Reshaping a minibinder for a DUF427 protein

A phenylalanine on a surface loop is the landmark of this site, where two helices of a 68-residue minibinder gather around its ring. The target is a DUF427 domain-containing protein from Alphaproteobacteria. All structures and binding effects described here are predicted by computer, and none has been measured.

Target sequence: MCVAIGAAPGDIGCNSDHTLQGARPMTDLSLTPSPKTVTATVGGEVIAESTKAQILKEGAYAPMYYFPKADVRMDALAPTEKSTLCPHKGTASYWTVNAGGRTAENAAWAYETPPAGLEAMAGHIAFYPFVVKFEEK

Starting binder: EEEEEEEEENEELVELMYEWILRQLRRRGRRPRMSRRRMLRRLRRGLREHSDHPHGPVRVAERVLRMQ

Here is the predicted structure of the unmutated complex.
């Protein structure tokens, strides 16, 4: 059942809560490539810039950028021993972010062995928006 | 108490979440409806409950922001 009237695609990127129905399960996941270059900065220092960032949409959560490791300044990241398991995405490994005069423990993560259907997440890093500012170009 | 010690290990993240919330409120022309101390306490409690998922801190911060 579609209750939307005037289905105008007026939103920036049209990727914020682009849902057909509001009743879908919270495990609904999608990855789509960003059509634009995305930069990630900390205190004015660029720590990632990619034309191939992926956008993860997960239920009602705000979209999250995932950057290929090749496009991330790994020298700004220090691996930690934190590890968490998501039944739907696999095991997340974490890094502390040291850049722009800031240190934020466990503020970056990656899923090293994502399940089938989420293979595009492999080798990609996401960051907390509290620490990292994202801009599209 | 033990909970307070664990929360201090996450103190840097809690401060960043708080600053982010204030920044969001300023951009929307709003002021916080609770004191800094009360907001930090809510953020620490939320982190304790959601520390096992990378999106947990984001969810906690968004929830507290919505309470404003």
């Amino acid at each position: 059942m579609c209750v939307a009237i005037g289905a105008a695609p007026g939103d920036i990127g049209c990727n914020s809560d682009h849902t057909l129905q509001g009743a879908r399960p919270m495990t609904d996941l999608s990855l789509t490539p960003s059509p634009k270059t995305v930069t990630a900065t900390v205190g004015g220092e660029v720590i990632a810039e990619s034309t191939k960032a992926q956008i993860l949409k997960e239920g009602a959560y705000a979209p999250m950028y995932y950057f290929p490791k090749a496009d991330v300044r790994m020298d700004a990241l220090a691996p930690t021993e934190k590890s968490t398991l998501c039944p739907h995405k696999g095991t997340a490994s974490y890094w502390t972010v040291n850049a722009g005069g800031r240190t934020a423990e466990n503020a970056a993560w990656a899923y090293e062995t994502p399940p089938a259907g989420l293979e595009a997440m492999a080798g990609h890093i996401a960051f907390y928006p509290f620490v990292v500012k994202f801009e599209e170009k | 108490e033990e909970e307070e010690e664990e929360e201090e290990e996450n103190e840097e993240l809690v401060e960043l979440m708080y600053e982010w919330i204030l920044r969001q409120l300023r951009r929307r022309g709003r002021r916080p409806r609770m004191s800094r101390r009360r907001m930090l306490r809510r953020l620490r409690r939320g982190l304790r409950e959601h520390s096992d998922h990378p999106h947990g801190p984001v969810r906690v911060a968004e929830r507290v922001l919505r309470m404003q």

That phenylalanine is target Phe130. It meets binder Leu13, Met17 and Trp20 from helix 1, and Pro57, Val58 and Ala61 from helix 3. Nearby, binder Pro54 and His55 rest on the target's strands. Each variant is made from, and compared with, the working design, meaning the best design so far.

1. Leu16Tyr, in helix 1, leaves predicted affinity about the same. The leucine only grazes target Arg102, Ala104, Phe130 and Val131, whereas the longer tyrosine lies against Ala104 and Val131 and hydrogen-bonds to the Thr103 backbone. Binder Glu12 also gains a bond to the target Glu105 backbone. These added contacts bring no clear benefit, and leucine stays.

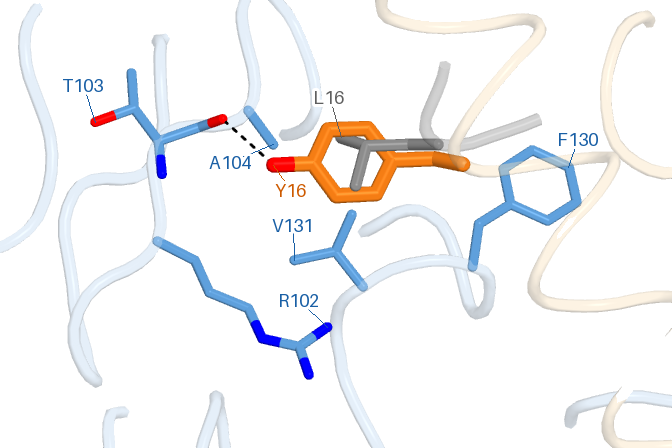
Leu16Tyr beside target Thr103, Ala104 and Val131, with the old side chain in gray, the new one in orange and the target's residues in blue. Each close-up shows one of several predicted models, with close polar atoms joined by dashes; a bond that most other predictions lack is treated as absent in the text.

2. Glu12Leu, Leu16Ser and Val58Glu together score far below the working design. The variant cannot be placed reliably, so its contacts are unknown. Val58, in helix 3, normally nestles against target Tyr128, Pro129 and Phe130. A charge in that nonpolar setting is a plausible cause, although the helix 1 mutations may contribute.

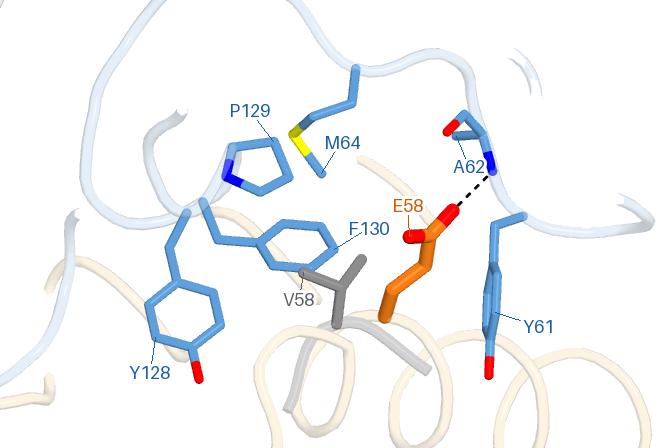
Val58Glu with target Tyr128, Pro129 and Phe130.

3. Leu16Trp, Met17Trp and Trp20Met are predicted to diminish binding greatly. In the working design, Met17 and Trp20 both press on target Phe130; the variant has no dependable bound arrangement. Redistributing bulk along helix 1 may spoil the fit even though the face stays hydrophobic.

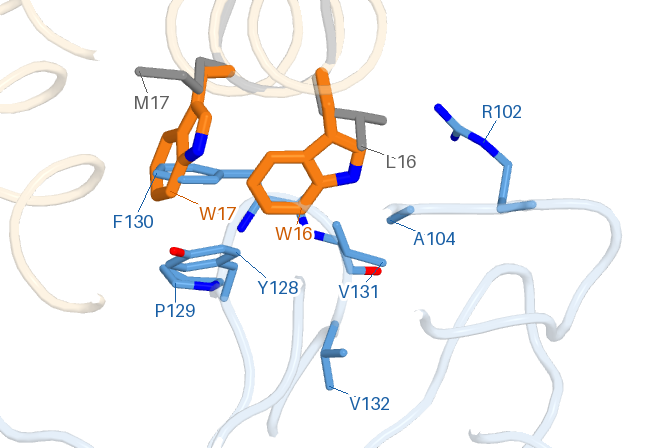
Leu16Trp and Met17Trp, laid onto the earlier design's pose, near target Tyr128, Phe130 and Val131.

4. With Met17Phe, Trp20Leu and Pro57Phe, predicted affinity is far lower. All the original residues touch target Phe130, and Pro57 also meets Tyr128. No clear pose emerges for the replacements. The new rings might crowd the space between helices 1 and 3, but their effect cannot be separated from the loss of tryptophan.

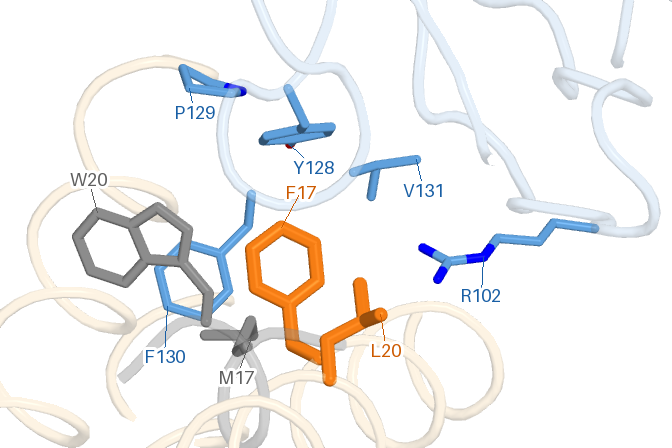
Met17Phe and Trp20Leu near target Tyr128, Pro129 and Phe130.

5. Glu9Asp and Arg59Ala are predicted to be harmless. In helix 3, alanine gives up the arginine's hydrogen bond to target Tyr61 but still touches that residue, suggesting that the bond adds little. In helix 1, position 9 remains an acid near target Glu105. Neither mutation is kept.

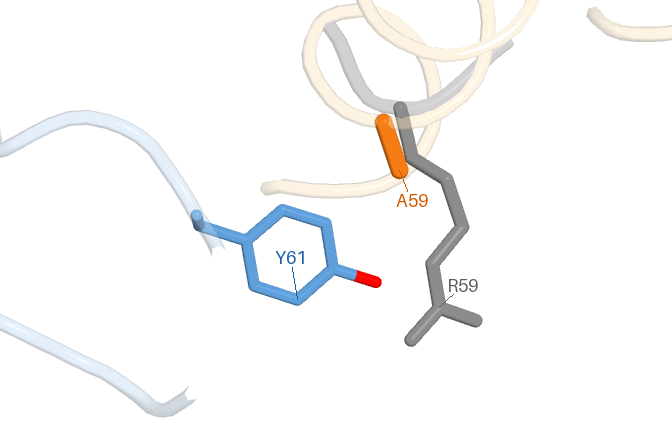
Arg59Ala beside target Tyr61.

6. Trp20Ile is expected to make a much weaker binder. The helix 1 tryptophan lies against target Phe130, and with isoleucine the binder's placement becomes uncertain. A short, branched side chain probably cannot replace the broad indole surface. Losing Trp20 could therefore also account for variants 3 and 4.

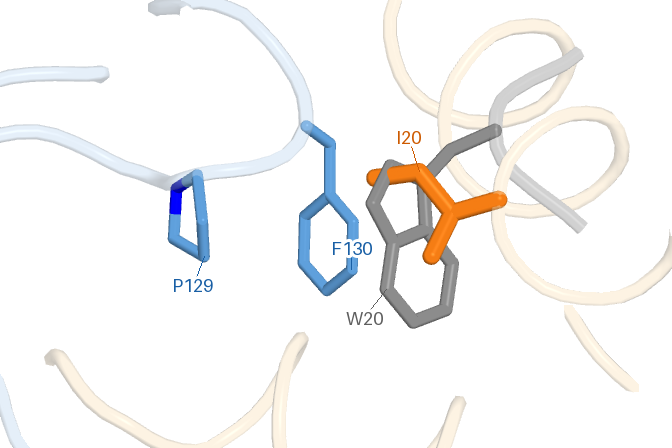
Trp20Ile with target Pro129 and Phe130.

7. Leu13Ala, His53Lys and Val58Met score below the working design. Leu13 and Val58 normally contact target Tyr128 and Phe130, while His53, in the loop before helix 3, only skims the target. Without a trustworthy new pose, lost packing, added charge and altered shape all remain possible causes.

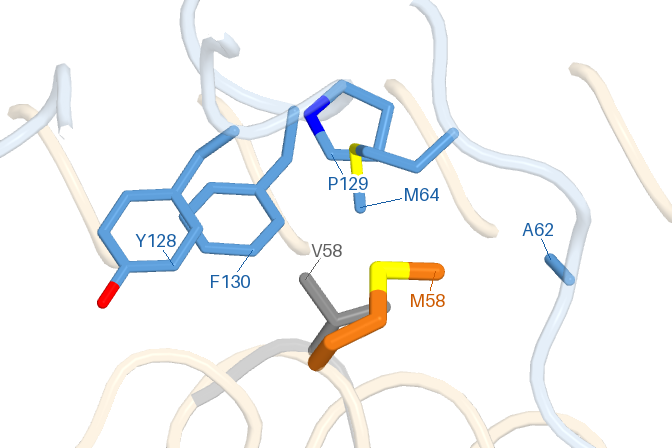
Val58Met among target Met64, Tyr128, Pro129 and Phe130.

8. His55Leu, early in helix 3, scores level with the working design. Leucine preserves the histidine's contacts with target Met64 and Trp109 and adds Tyr61. Nonpolar bulk seems sufficient here at this stage, but it offers no advantage, so histidine remains.

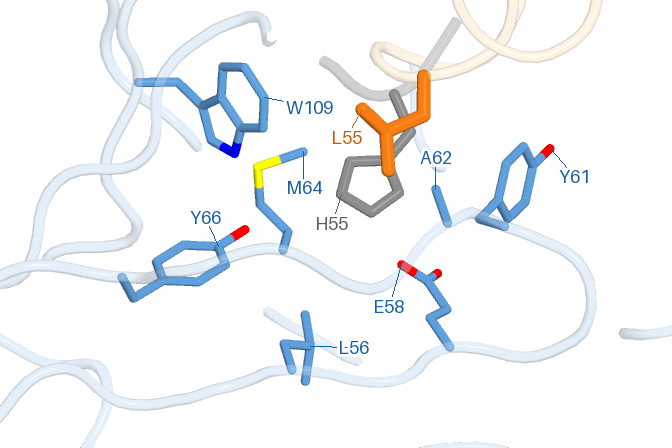
His55Leu with target Tyr61, Met64 and Trp109.

9. Arg59Leu makes no appreciable difference to predicted affinity and is set aside. Like alanine before it, leucine leans on target Tyr61 without the arginine's hydrogen bond. This helix 3 position appears to need neither a charge nor a long side chain.

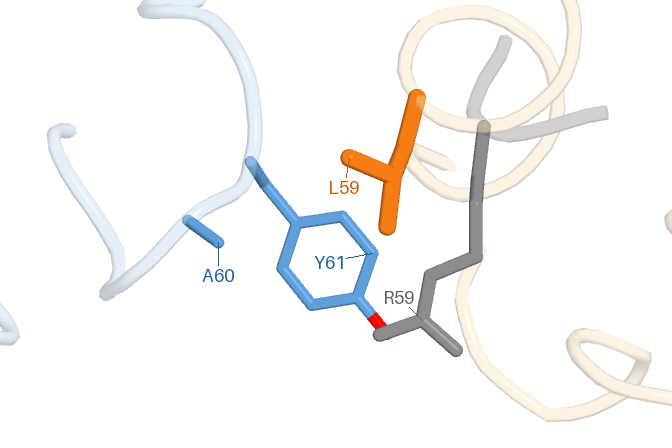
Arg59Leu near target Ala60 and Tyr61.

10. Glu12Gln and Glu49Arg are predicted to boost binding. Glu12, in helix 1, holds a negative charge close to target Glu105. Neutral glutamine instead rests against Glu105 and hydrogen-bonds to its backbone and that of Thr103. Position 49, in helix 2, has no lasting target contact before or after. Trading repulsion for hydrogen bonds is the likelier explanation, though neither mutation is tested alone. Both enter the working design.

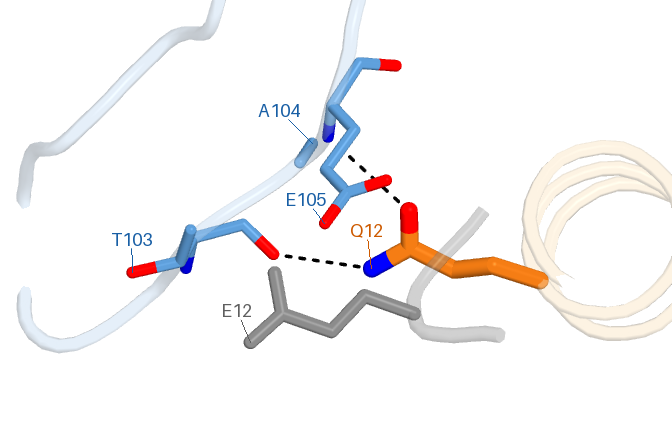
Glu12Gln beside target Thr103, Ala104 and Glu105.

11. Pro54Tyr lowers predicted affinity. At the start of helix 3, proline fits against target Tyr94, Trp109 and Tyr111, with a backbone hydrogen bond to Tyr128. Tyrosine contacts target Cys86 instead, and the binder shifts. Binder Gln12 loses its bond to Glu105, and binder His55 exchanges Met64 for Trp109. The large ring probably does not fit the proline's aromatic niche.

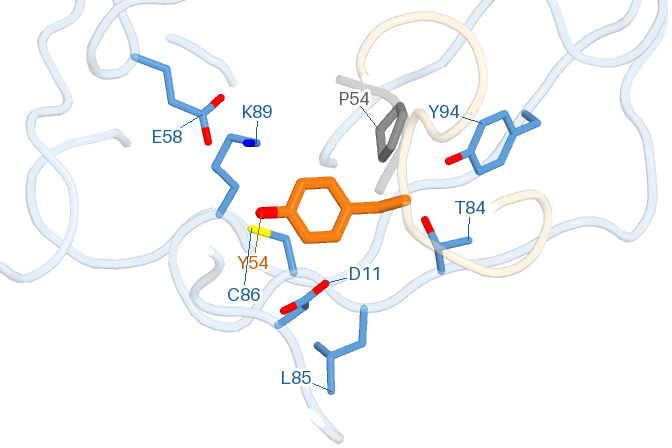
Pro54Tyr with target Cys86, Lys89 and Tyr94.

12. Leu16Ile with Pro54Leu is predicted to be very harmful. No reliable complex is obtained. Leu16 makes only glancing contact in the working design, whereas Pro54 sits among the target's aromatic rings, so suspicion falls mainly on replacing the proline.

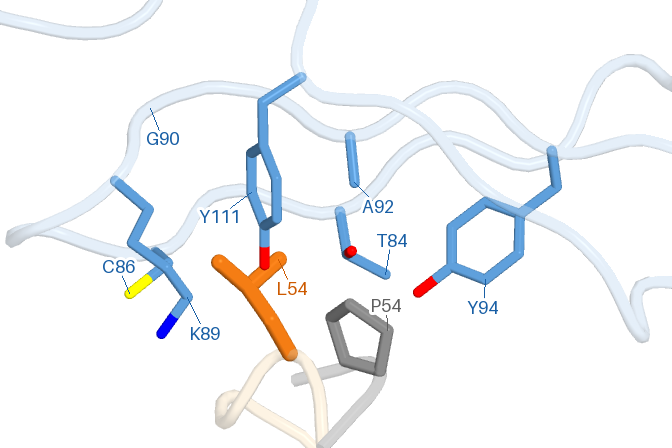
Pro54Leu, laid onto the earlier design's pose, near target Ala92, Tyr94 and Tyr111.

13. With His53Asp, predicted affinity is higher. The loop histidine merely brushes target Cys86. Aspartate settles against it, forms a salt bridge with Lys89 and hydrogen-bonds to Tyr111. Binder His55 also gains a hydrogen bond to target Tyr66 and contact with Lys89. These gains apparently outweigh the nearby negative charge of target Glu58, and Asp53 is carried forward.

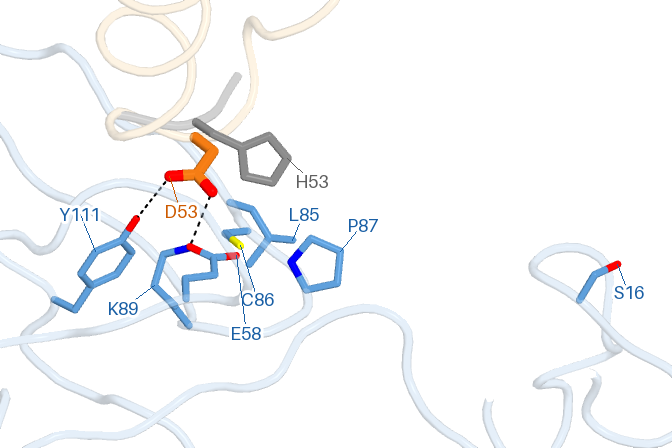
His53Asp among target Glu58, Cys86, Lys89 and Tyr111.

14. Asp53Glu is expected to give a weaker binder. Glutamate retains the salt bridge to target Lys89 and stays near Glu58, but loses the bond to Tyr111. Binder His55 also loses its bond to Tyr66 and its contact with Lys89. Since the charge is unchanged, the extra methylene probably upsets the local geometry. Aspartate stays.

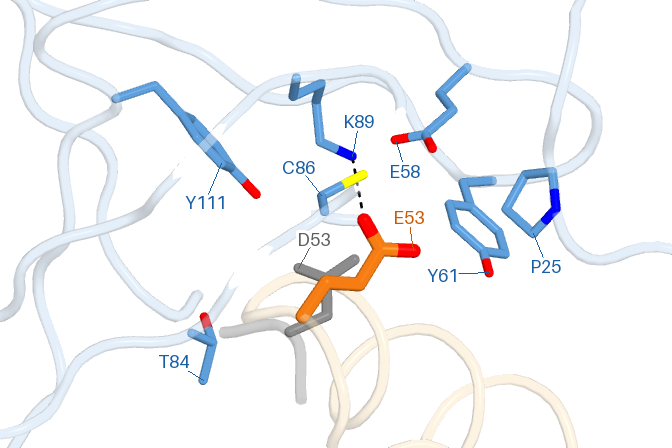
Asp53Glu with target Glu58, Cys86, Lys89 and Tyr111.

15. Ser51Pro, Pro57Ala and Arg63Glu score above the working design, and all are kept. Loop position 51 still only grazes target Thr84, Ala57 keeps the contacts with Tyr128 and Phe130, and position 63 in helix 3 has no persistent partner on the target. Binder His55 gains target Leu56. Binder Pro54 now lies against Tyr128, but loses its backbone bond there and its contacts with Ala92 and Tyr111. These exchanges do not clearly explain the result. Proline may stiffen the loop while alanine favors the helix.

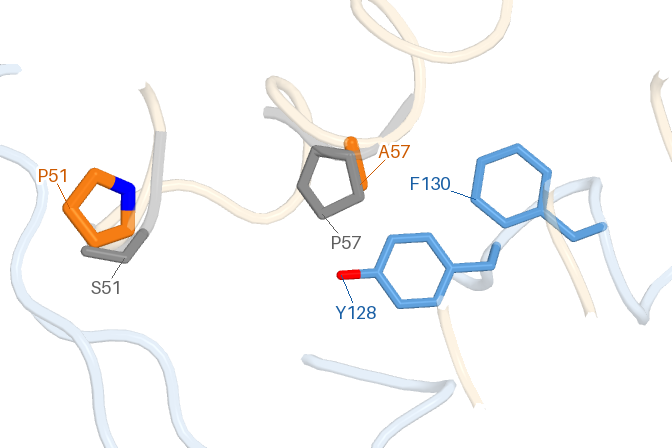
Pro57Ala and Ser51Pro, with target Tyr128 and Phe130.

16. Met17Tyr, in helix 1, is predicted to diminish binding sharply. Tyrosine still touches target Phe130, and binder Leu16 and Trp20 gain contacts on the same loop. However, binder Gln12 loses its bonds to the Thr103 and Glu105 backbone, and binder Ala57 parts from Tyr128. A rigid ring may push the interface out of register where flexible methionine adapts.

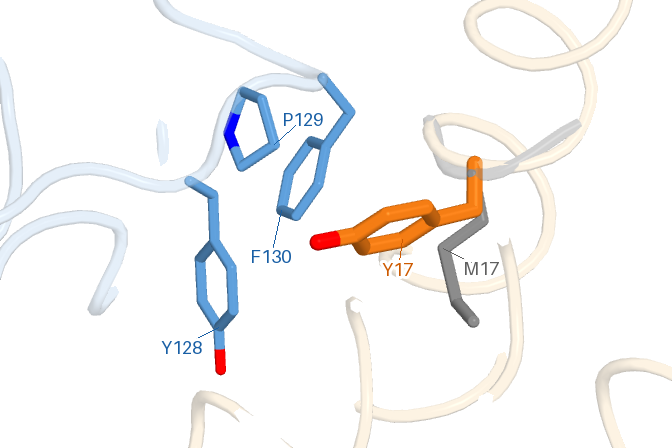
Met17Tyr near target Tyr128, Pro129 and Phe130, with the old binder laid onto the new pose.

17. Gln12Glu and Pro54Ala give far lower predicted affinity. Glutamate restores the repulsion with target Glu105 in place of glutamine's backbone bonds. Binder Glu9 also loses the salt bridge to target Lys82 and the hydrogen bond to Asn106 that it makes by this stage. Ala54 still contacts target Tyr94 and Trp109, and its backbone bonds to Tyr128. This points toward position 12, although losing proline's rigidity may matter too.

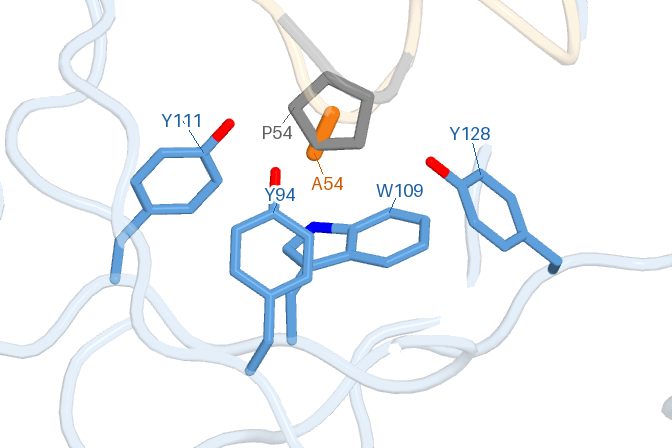
Pro54Ala with target Tyr94, Trp109 and Tyr128, the old binder laid onto the new pose.

18. Gln12Phe, Leu16Ile and Glu62Asp are predicted to be harmless overall. Phenylalanine replaces glutamine's hydrogen bonds with packing against target Ala104 and Glu105. Ile16 reaches Phe130 as well as Val131, while Asp62 in helix 3 loses a faint contact with target Ala62. Avoiding negative charge at position 12 may thus matter more than any particular bond. The working design is unchanged.

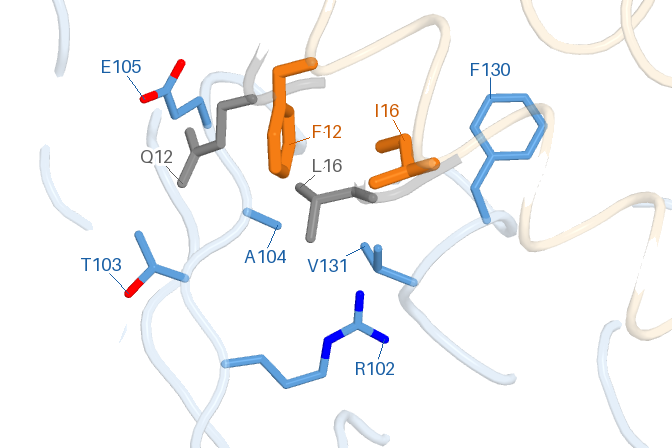
Gln12Phe and Leu16Ile near target Ala104, Glu105, Phe130 and Val131.

19. Glu9Pro and Leu13Pro score far below the working design. Position 9 loses its links to target Lys82 and Asn106. Position 13 goes from resting on Tyr128 and Phe130 to scarcely reaching Tyr128, and binder Gln12 loses its bond to Glu105. Proline lacks the backbone hydrogen that a helix uses for bonding, so these mutations may also distort helix 1.

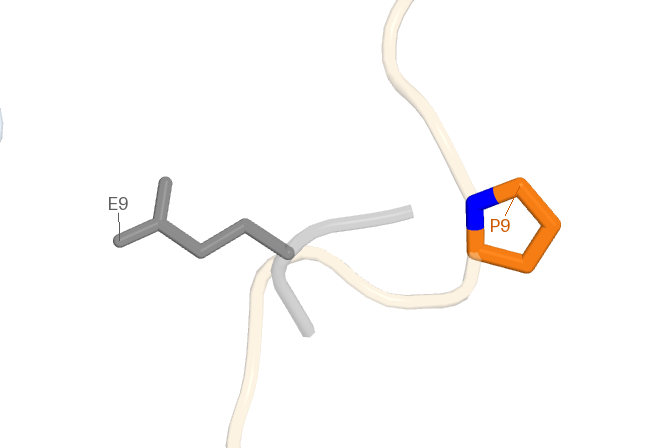
Glu9Pro, with the old binder laid onto the new pose and no target residue near enough to draw.

The best design overall is variant 15, which carries Glu12Gln, Glu49Arg, Ser51Pro, His53Asp, Pro57Ala and Arg63Glu. Its predicted affinity is far higher than that of the starting binder, and its interface is modelled with confidence.

Final binder: EEEEEEEEENEQLVELMYEWILRQLRRRGRRPRMSRRRMLRRLRRGLRRHPDDPHGAVRVAEEVLRMQ

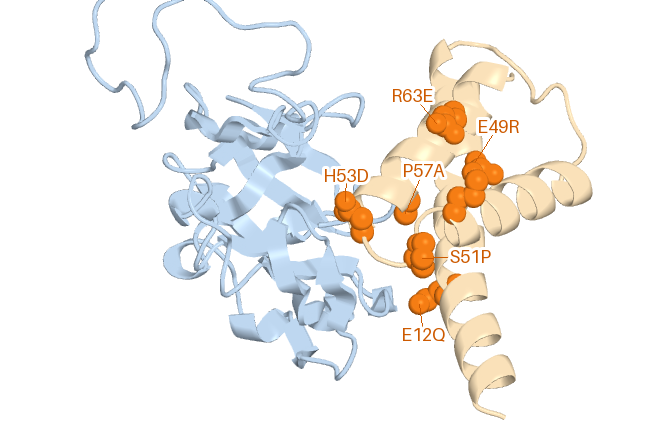
The whole final complex, with the target in pale blue, the binder in pale orange and the side chains that differ from the start as orange spheres.

The predictions favor a closely fitted hydrophobic surface around target Phe130 and Tyr128, built from binder Leu13, Met17, Trp20, Ala57, Val58 and Ala61. Shape matters here: tryptophan is preferred to isoleucine at position 20, and methionine to tyrosine at 17. Against target Tyr94 and Trp109, they favor a compact proline at binder position 54. Its neighbor His55 covers target Met64 and Trp109 and bonds to Tyr66, although leucine does as well before that bond appears.

Around this core, the predictions favor an uncharged residue such as glutamine at binder position 12, facing target Glu105, and a short acid at 53, facing Lys89. Binder Glu9 adds polar links to target Lys82 and Asn106, while binder positions 16 and 59 tolerate some variety. The changes to avoid are bulky residues at 54 and a longer acid at 53 and, on the less certain evidence of combined mutations, negative charge at 12 or 58 and prolines in helix 1.